Interviewer: What is the target, and where does the binder sit?

Designer: It is a bacterial GIY-YIG domain-containing protein. The binder, a nanobody, covers a helix, its flanking loops and a nearby hydrophobic patch. All structures and outcomes here are computed predictions, with no experiment behind them.

Interviewer: The target sequence is: MNSYFVYIVRCSDEAYYTGITNDIDRRISEHNFGIDSKCFTFKRRPVELVYSEYFSNVKDAISMEKRIKGWTRKKKEALIKGDFEELVRLSKKGSHTSTGSV

The starting nanobody, numbered sequentially rather than by an antibody scheme, is: EVQLVESGGGLVQAGGSLRLSCAASGFTISDKYNYWYRQAPGKEREWVAAINYDGRTLYADSVKGRFTISRDNSKNTVYLQMNSLKPEDTAVYYCNVPPDPYDDIRGSYWGQGTQVTVSS

The two are predicted to dock like this:
């Protein structure tokens, strides 16, 4: 398989779930069908795809999926909206809002 | 050695039917999640159908109502009954067994494929 996707679904309770797959349409169908009763999404169906990103390299996809899983809700929402300036801002530590000005 | 061997492909006129078989050896399929995929020339491989270990089935929208996936545990074999075939169904059909549910990235067993050609 040469195609990999990192994705986020929004659950019925507004929770987000981050996953990885080689077939996004099938995977969303599987979540809503409930193939694994122990999956986070099982009791939170239906789910809606809100983000996906294509990768040709499986290691890059796995790395990105692990990174996104560790993000706060606000960072995930910034990613979903494509608001990269907000995403960068949310990732900073202890930055100044302005240099000596009000 | 783990093997999946597809068979039953061939040339058929539009509107016709074929039944594909996927015989597994080296492991038992009764507790596995099983897929059929297909790949047309110059296109990406696409999912067609799935059967869960408890017998529940899922289908891609393009084949829903025309294709039926089934399993015979006594023969360690998965089937794909294809009815009302269209030229768009022309592809190599692959059987696939992932190691675990939701683990289609780290490795799966794949068959060699069987050719289905639907003439208009």
């Amino acid at each position: 398989m040469n195609s990999y996707f990192v994705y986020i679904v929004r659950c019925s309770d507004e929770a987000y779930y981050t996953g990885i797959t080689n077939d996004i349409d099938r995977r969303i169908s599987e979540h809503n069908f409930g193939i694994d009763s122990k999956c986070f999404t099982f009791k939170r169906r239906p789910v809606e795809l809100v983000y996906s990103e294509y990768f040709s390299n499986v290691k890059d996809a796995i790395s990105m999926e692990k990174r996104i899983k560790g993000w706060t809700r606000k960072k995930k929402e910034a990613l979903i909206k494509g608001d990269f300036e907000e995403l960068v801002r949310l990732s900073k530590k202890g930055s100044h809002t302005s240099t000596g000005s009000v | 050695e783990v093997q999946l061997v597809e068979s039953g492909g061939g040339l058929v006129q539009a509107g016709g039917s074929l039944r594909l078989s996927c015989a597994a050896s080296g492991f038992t399929i009764s507790d596995k999640y099983n897929y059929w995929y297909r790949q047309a020339p110059g296109k990406e491989r696409e999912w067609v159908a799935a059967i869960n270990y408890d017998g529940r089935t899922l289908y891609a929208d393009s084949v829903k109502g025309r294709f039926t996936i089934s399993r015979d545990n006594s023969k360690n074999t998965v089937y794909l009954q294809m009815n009302s075939l269209k030229p768009e169904d022309t592809a190599v059909y692959y059987c696939n067994v992932p190691p675990d549910p939701y683990d289609d990235i780290r490795g799966s067993y794949w068959g060699q494929g069987t050719q289905v050609t639907v003439s208009s």

Is Y35P/N52S worth pursuing?

Designer: In CDR1, Tyr35 hydrogen-bonds to target Glu30; in CDR2, Asn52 grazes target Ile35. Yes, predicted binding improves, making this the working design. Proline holds no steady contact, but Ser52 rests against target Ile35, and binder Tyr53 reaches target Ile35, Ser37 and Phe42. The smaller serine may let CDR2 settle closer, though neither change is isolated.

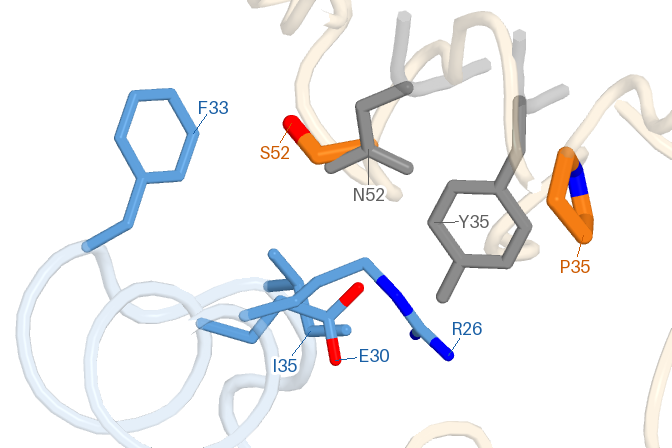
Y35P/N52S near target Arg26, Glu30, Phe33 and Ile35, with old side chains gray, new ones orange and target residues blue. Dashes in these pictures mark polar contacts in a single prediction; the text counts only contacts that most of the models share.

Interviewer: What would you expect from L58A/D103S?

Designer: Leu58 in CDR2 lies against target Phe33, while Asp103 in CDR3 skims target Ile20 and Arg27. Expect much weaker binding. No reliable pose emerges, so contacts cannot explain it.

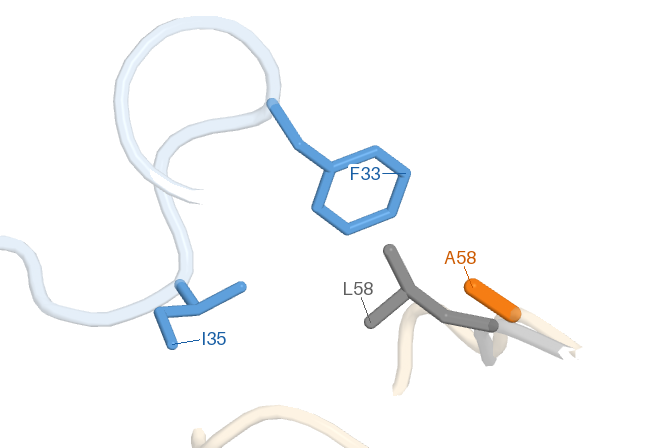
L58A laid onto the earlier pose, beside target Phe33 and Ile35.

Interviewer: Is P35Y/L58A likely to be harmful?

Designer: Pro35 has no steady partner, and Leu58 touches target Phe33. No, it is likely beneficial, and becomes the working design. The pose shifts: restored Tyr35 hydrogen-bonds to target Arg26 and Glu30, Ala58 meets target Glu30 and Phe33, and framework Tyr37 bonds to target Asp23 and Arg26. Tyrosine's hydroxyl and alanine's small size may together suit the helix.

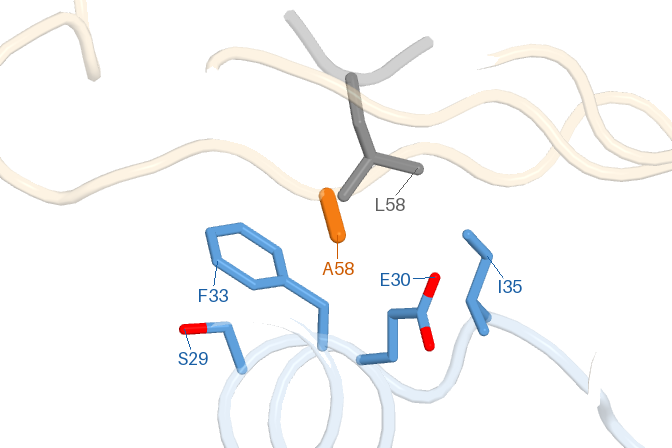
L58A beside target Ser29, Glu30, Phe33 and Ile35.

Interviewer: Does Y33F/I51H favour or disfavour binding?

Designer: Tyr33 in CDR1 leans on target Ile35, which Ile51 in CDR2 only brushes. The pair strongly disfavours predicted binding. Both contacts persist, but others go, including binder Tyr35's bond to target Arg26. A polar histidine might disturb the packing beneath CDR2.

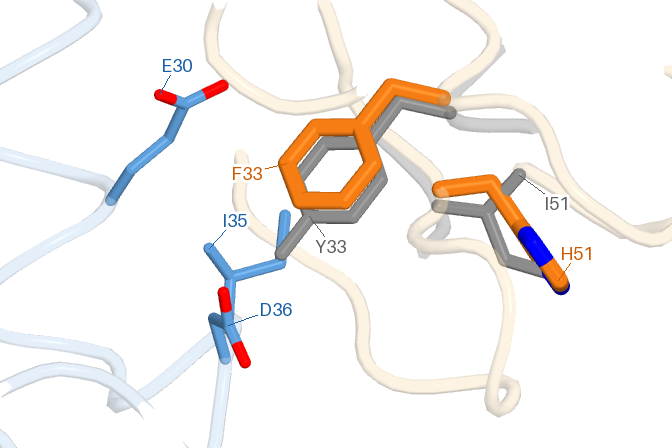
Y33F/I51H near target Glu30, Ile35 and Asp36.

Interviewer: After Y102R/D103S, does the nanobody bind more or less avidly?

Designer: In CDR3, Tyr102 touches target Asp36, and Asp103 has no steady partner. More avidly, the predictions suggest, so this becomes the working design. Neither new residue holds a contact, and binder Asp104 loses its salt bridge to target Arg27, so contacts don't explain the gain. Notably, L58A and D103S, which fare badly alongside Pro35, are now both carried forward.

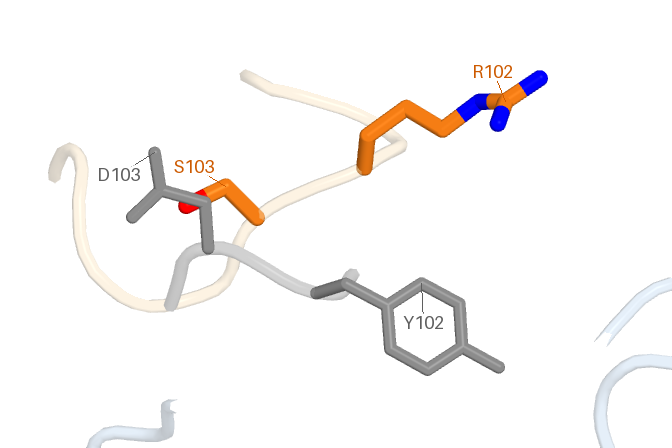
Y102R/D103S with the old binder laid onto the new pose and no target residue close enough to draw.

Interviewer: Is S52N/P98R worth pursuing?

Designer: Ser52 touches target Ile35 and hydrogen-bonds to its backbone; Pro98 in CDR3 makes no lasting contact. No, modelled binding is worse. Asparagine keeps the bond, but Arg98 sits near target Arg26, and binder Tyr37 loses its bond to target Asp23. Repulsion between the arginines may contribute.

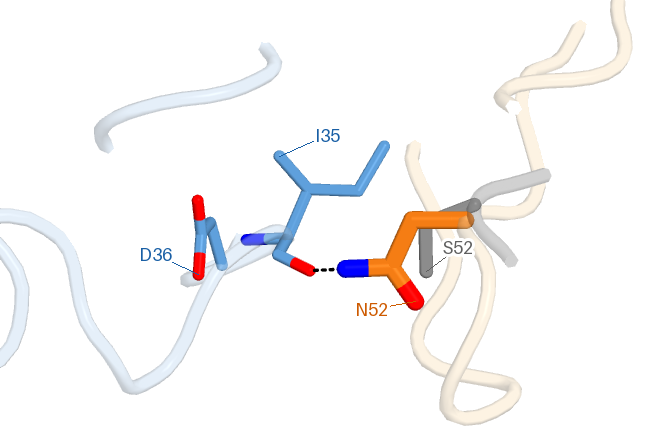
S52N beside target Ile35 and Asp36.

Interviewer: What should we expect from S52N/I105V?

Designer: Ser52 has that backbone bond, and Ile105 in CDR3 nestles among target Tyr4, Ile20, Thr21, Val58 and Ile62. Expect weaker binding. The bond survives, but valine, one carbon smaller, misses target Ile62. It may underfill this hydrophobic patch, though asparagine could share the blame.

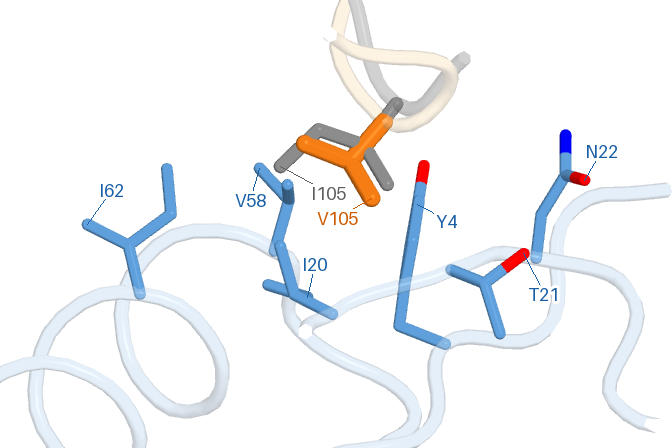
I105V among target Tyr4, Ile20, Thr21, Val58 and Ile62.

Interviewer: Is Y33F/T57L likely to hurt?

Designer: Tyr33 rests on target Ile35, while Thr57 in CDR2 grazes target Phe33 and Ile35. No, it is likely neutral, and the working design stays. The contacts are unchanged, suggesting that Tyr33's hydroxyl is dispensable here and casting suspicion on I51H in the earlier pairing.

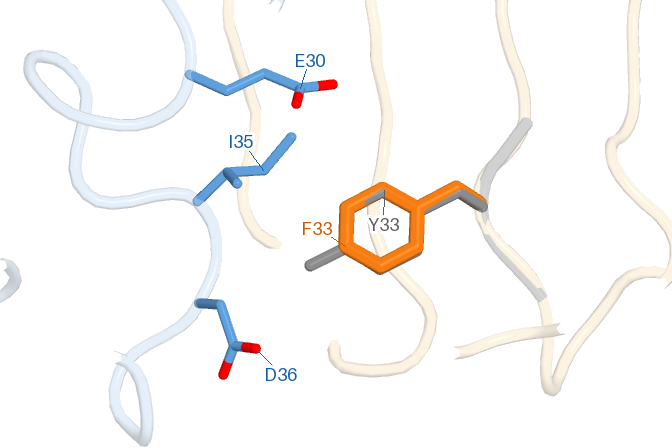
Y33F near target Glu30, Ile35 and Asp36.

Interviewer: Comment on whether Y35F/S52N favours binding.

Designer: Tyr35 lies against target Arg26 and hydrogen-bonds to target Glu30; Ser52 bonds to target Ile35. It strongly disfavours computed binding. Asn52 keeps its contacts and Phe35 keeps the packing, but the Glu30 bond disappears. This hydroxyl probably matters as a donor to the carboxylate, although S52N again accompanies it.

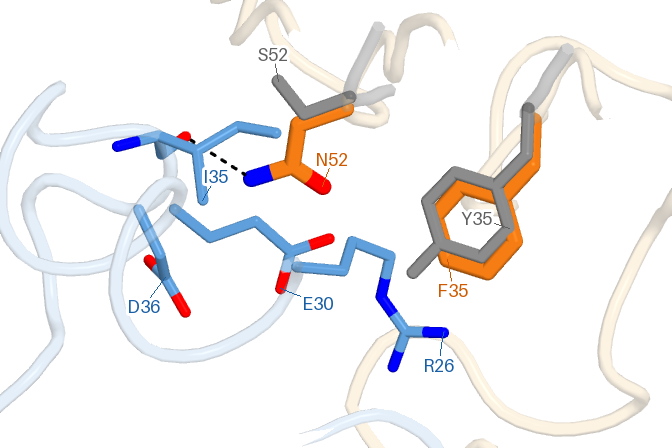
Y35F/S52N near target Arg26, Glu30, Ile35 and Asp36.

Interviewer: Is binding more or less avid after D54G/I105V?

Designer: Asp54 in CDR2 skims target Ile35 and Ser37, and Ile105 fills the hydrophobic patch. Far less avid, by prediction. Neither replacement holds a contact, and binder Asp104 loses hydrogen bonds to target Thr21 and Asn22. A flexible glycine and a smaller anchor may together loosen the fit.

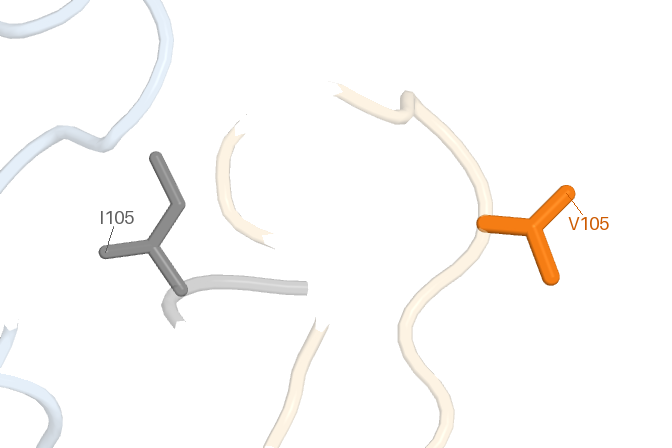
I105V with the old binder laid onto the new pose and no target residue close enough to draw.

Interviewer: Is S52Y/Y59S worth taking further?

Designer: Ser52 bonds to target Ile35, and Tyr59 in CDR2 touches target Phe33. No, predicted binding is far worse. Tyr52 bonds to target Glu30 instead, Ser59 loses the aromatic contact, and the pose shifts. The bulky new ring may displace CDR2 just as another support is removed.

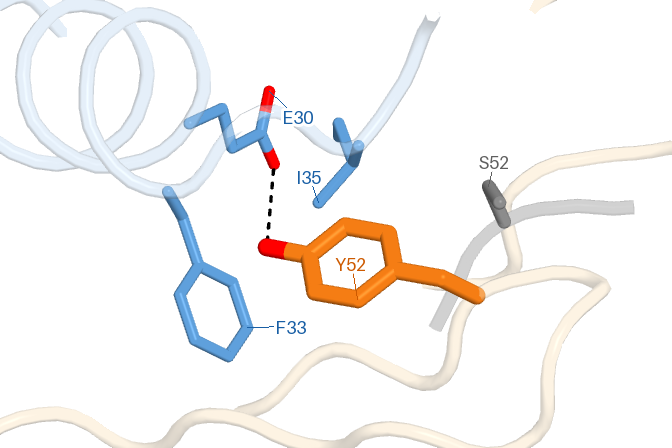
S52Y beside target Glu30, Phe33 and Ile35.

Interviewer: What would you expect with A58L/I105V?

Designer: Ala58 sits against target Glu30 and Phe33, and Ile105 in the patch. Expect much weaker binding. Leucine adds target Ser29, but binder Ser52 loses its backbone bond, binder Arg56 leaves target Ile35 and Phe42, and valine misses target Ile62. Extra bulk against the helix may push CDR2 out of place.

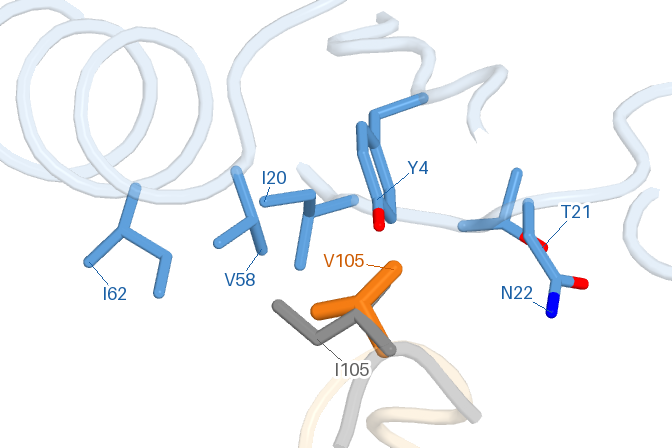
I105V among target Tyr4, Ile20, Thr21, Val58 and Ile62.

Interviewer: Is S52Y/R56Y likely to be harmful?

Designer: Both CDR2 residues touch target Ile35, and Arg56 also reaches target Phe42. Yes, it is predicted to be very harmful. There is no dependable pose to inspect, but two large rings might crowd this target loop.

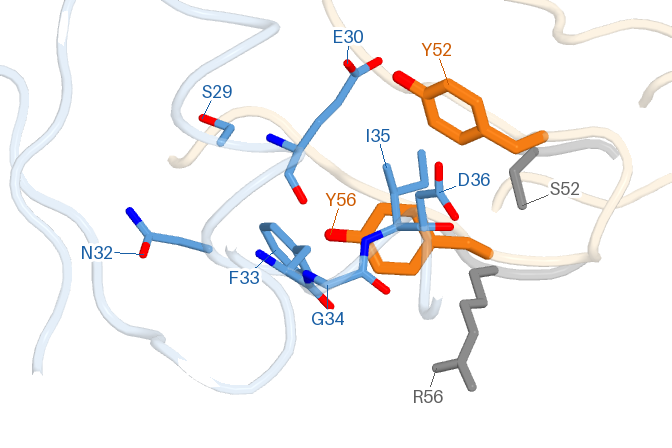
S52Y/R56Y laid onto the earlier pose, near target Glu30, Phe33, Gly34 and Ile35.

Interviewer: Does Y59S/D104Y favour or disfavour binding?

Designer: Tyr59 touches target Phe33. Asp104 in CDR3 hydrogen-bonds to target Thr21 and Asn22 and forms a salt bridge with target Arg26. The pair strongly disfavours modelled binding. Ser59 hardly reaches the helix, and Tyr104 merely rests on target Ile20 and Thr21. A neutral ring probably cannot replace that charged network, though Y59S may also cost something.

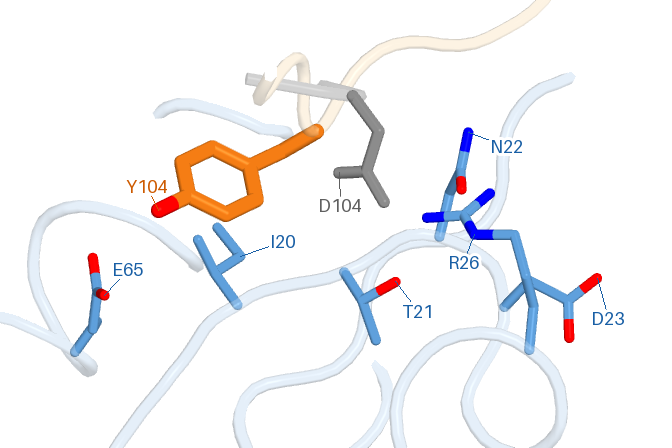
D104Y near target Ile20, Thr21, Asn22 and Arg26.

Interviewer: After Y35R/S52T, does it bind more or less avidly?

Designer: Tyr35 spans target Arg26 and Glu30, while Ser52 holds target Ile35. Far less avidly, the predictions say, with no trustworthy pose. Arginine could be repelled by target Arg26, and threonine's extra methyl could crowd the loop, but both ideas are conjecture.

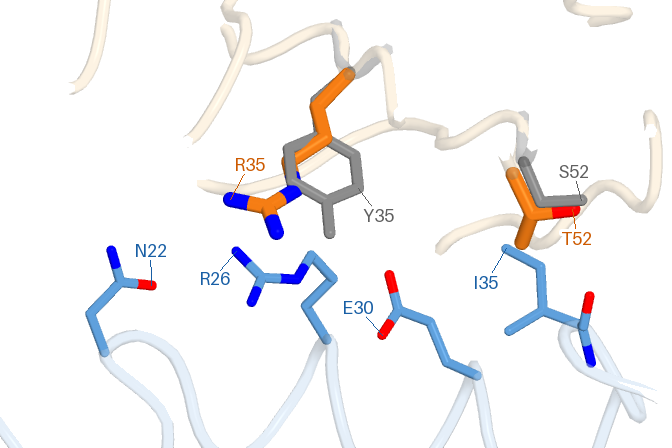
Y35R/S52T laid onto the earlier pose, near target Asn22, Arg26, Glu30 and Ile35.

Interviewer: Is Y33T/I105V worth pursuing?

Designer: Tyr33 covers target Ile35, and Ile105 occupies the patch. No, computed binding is far worse. Threonine only brushes target Glu30 and Ile35, and valine again falls short of target Ile62. Shrinking both probably sacrifices hydrophobic contact at two separate spots.

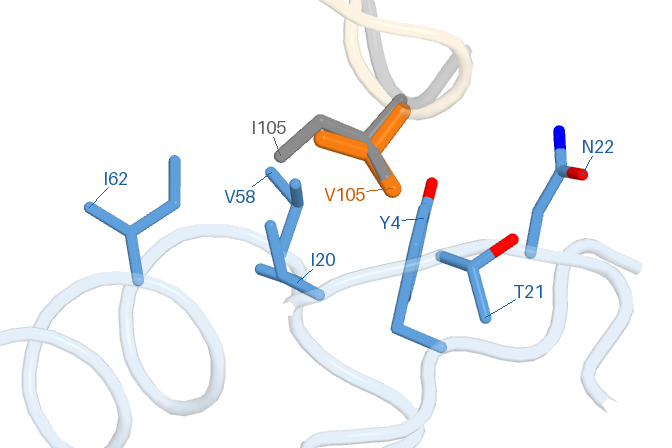
I105V among target Tyr4, Ile20, Thr21, Val58 and Ile62.

Interviewer: What would you expect from I29L/A58L?

Designer: Ile29 in CDR1 has no steady target partner; Ala58 meets target Glu30 and Phe33. Expect much weaker binding. Leu58 again adds target Ser29, but binder Trp47 loses that contact, and binder Tyr59 and Lys64 leave target Phe33. Leucine may wedge its neighbours away, though I29L could act indirectly.

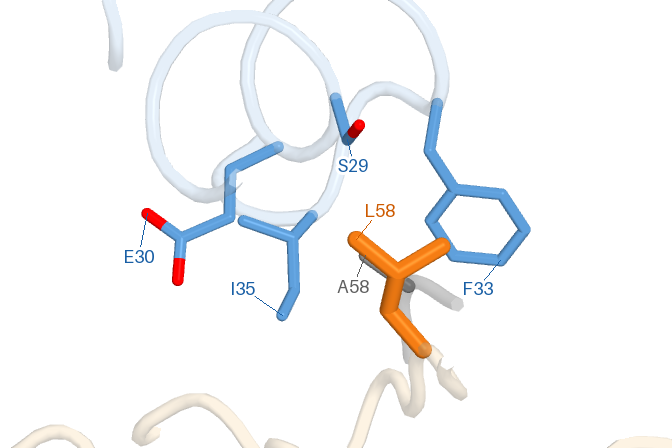
A58L beside target Ser29, Glu30, Phe33 and Ile35.

Interviewer: Which design is best overall?

Designer: The working design carrying N52S/L58A/Y102R/D103S, with Tyr35 restored. Its predicted binding is far better than the starting nanobody's, and its interface is modelled with confidence.

Its sequence is: EVQLVESGGGLVQAGGSLRLSCAASGFTISDKYNYWYRQAPGKEREWVAAISYDGRTAYADSVKGRFTISRDNSKNTVYLQMNSLKPEDTAVYYCNVPPDPRSDIRGSYWGQGTQVTVSS

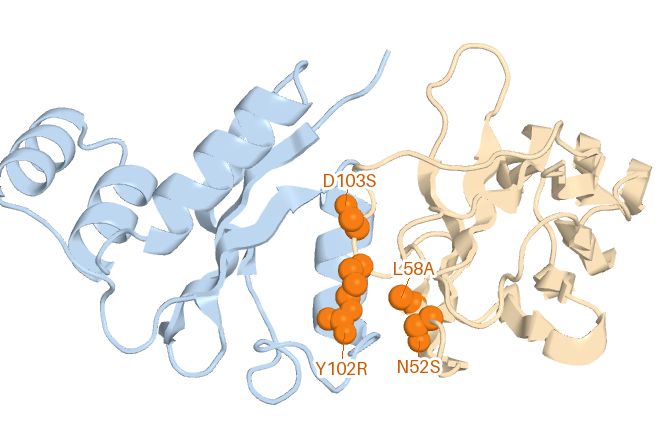
The whole final complex, with the target pale blue, the binder pale orange and side chains that differ from the start as orange spheres.

Interviewer: So what does this target want from a binder?

Designer: The changes come in pairs, so individual preferences are inferred. Along the helix, the predictions favour hydroxyl-bearing rings: binder Tyr35 for target Glu30, and binder Tyr37 for target Asp23 and Arg26. They favour a small Ala58, leaving room for binder Trp47, Tyr59 and Lys64.

Around target Ile35, they favour the binder's small, hydrogen-bonding Ser52, an aromatic ring at position 33 and the long Arg56. In CDR3, they favour acidic Asp104 facing target Arg26 and a full-sized Ile105 in the hydrophobic patch; Arg102 and Ser103 help as a pair, for unclear reasons.

They argue against added bulk at binder positions 52 and 58, positive charge near target Arg26, shrinking binder residues 33, 59 or 105, and giving up Asp104's polar network.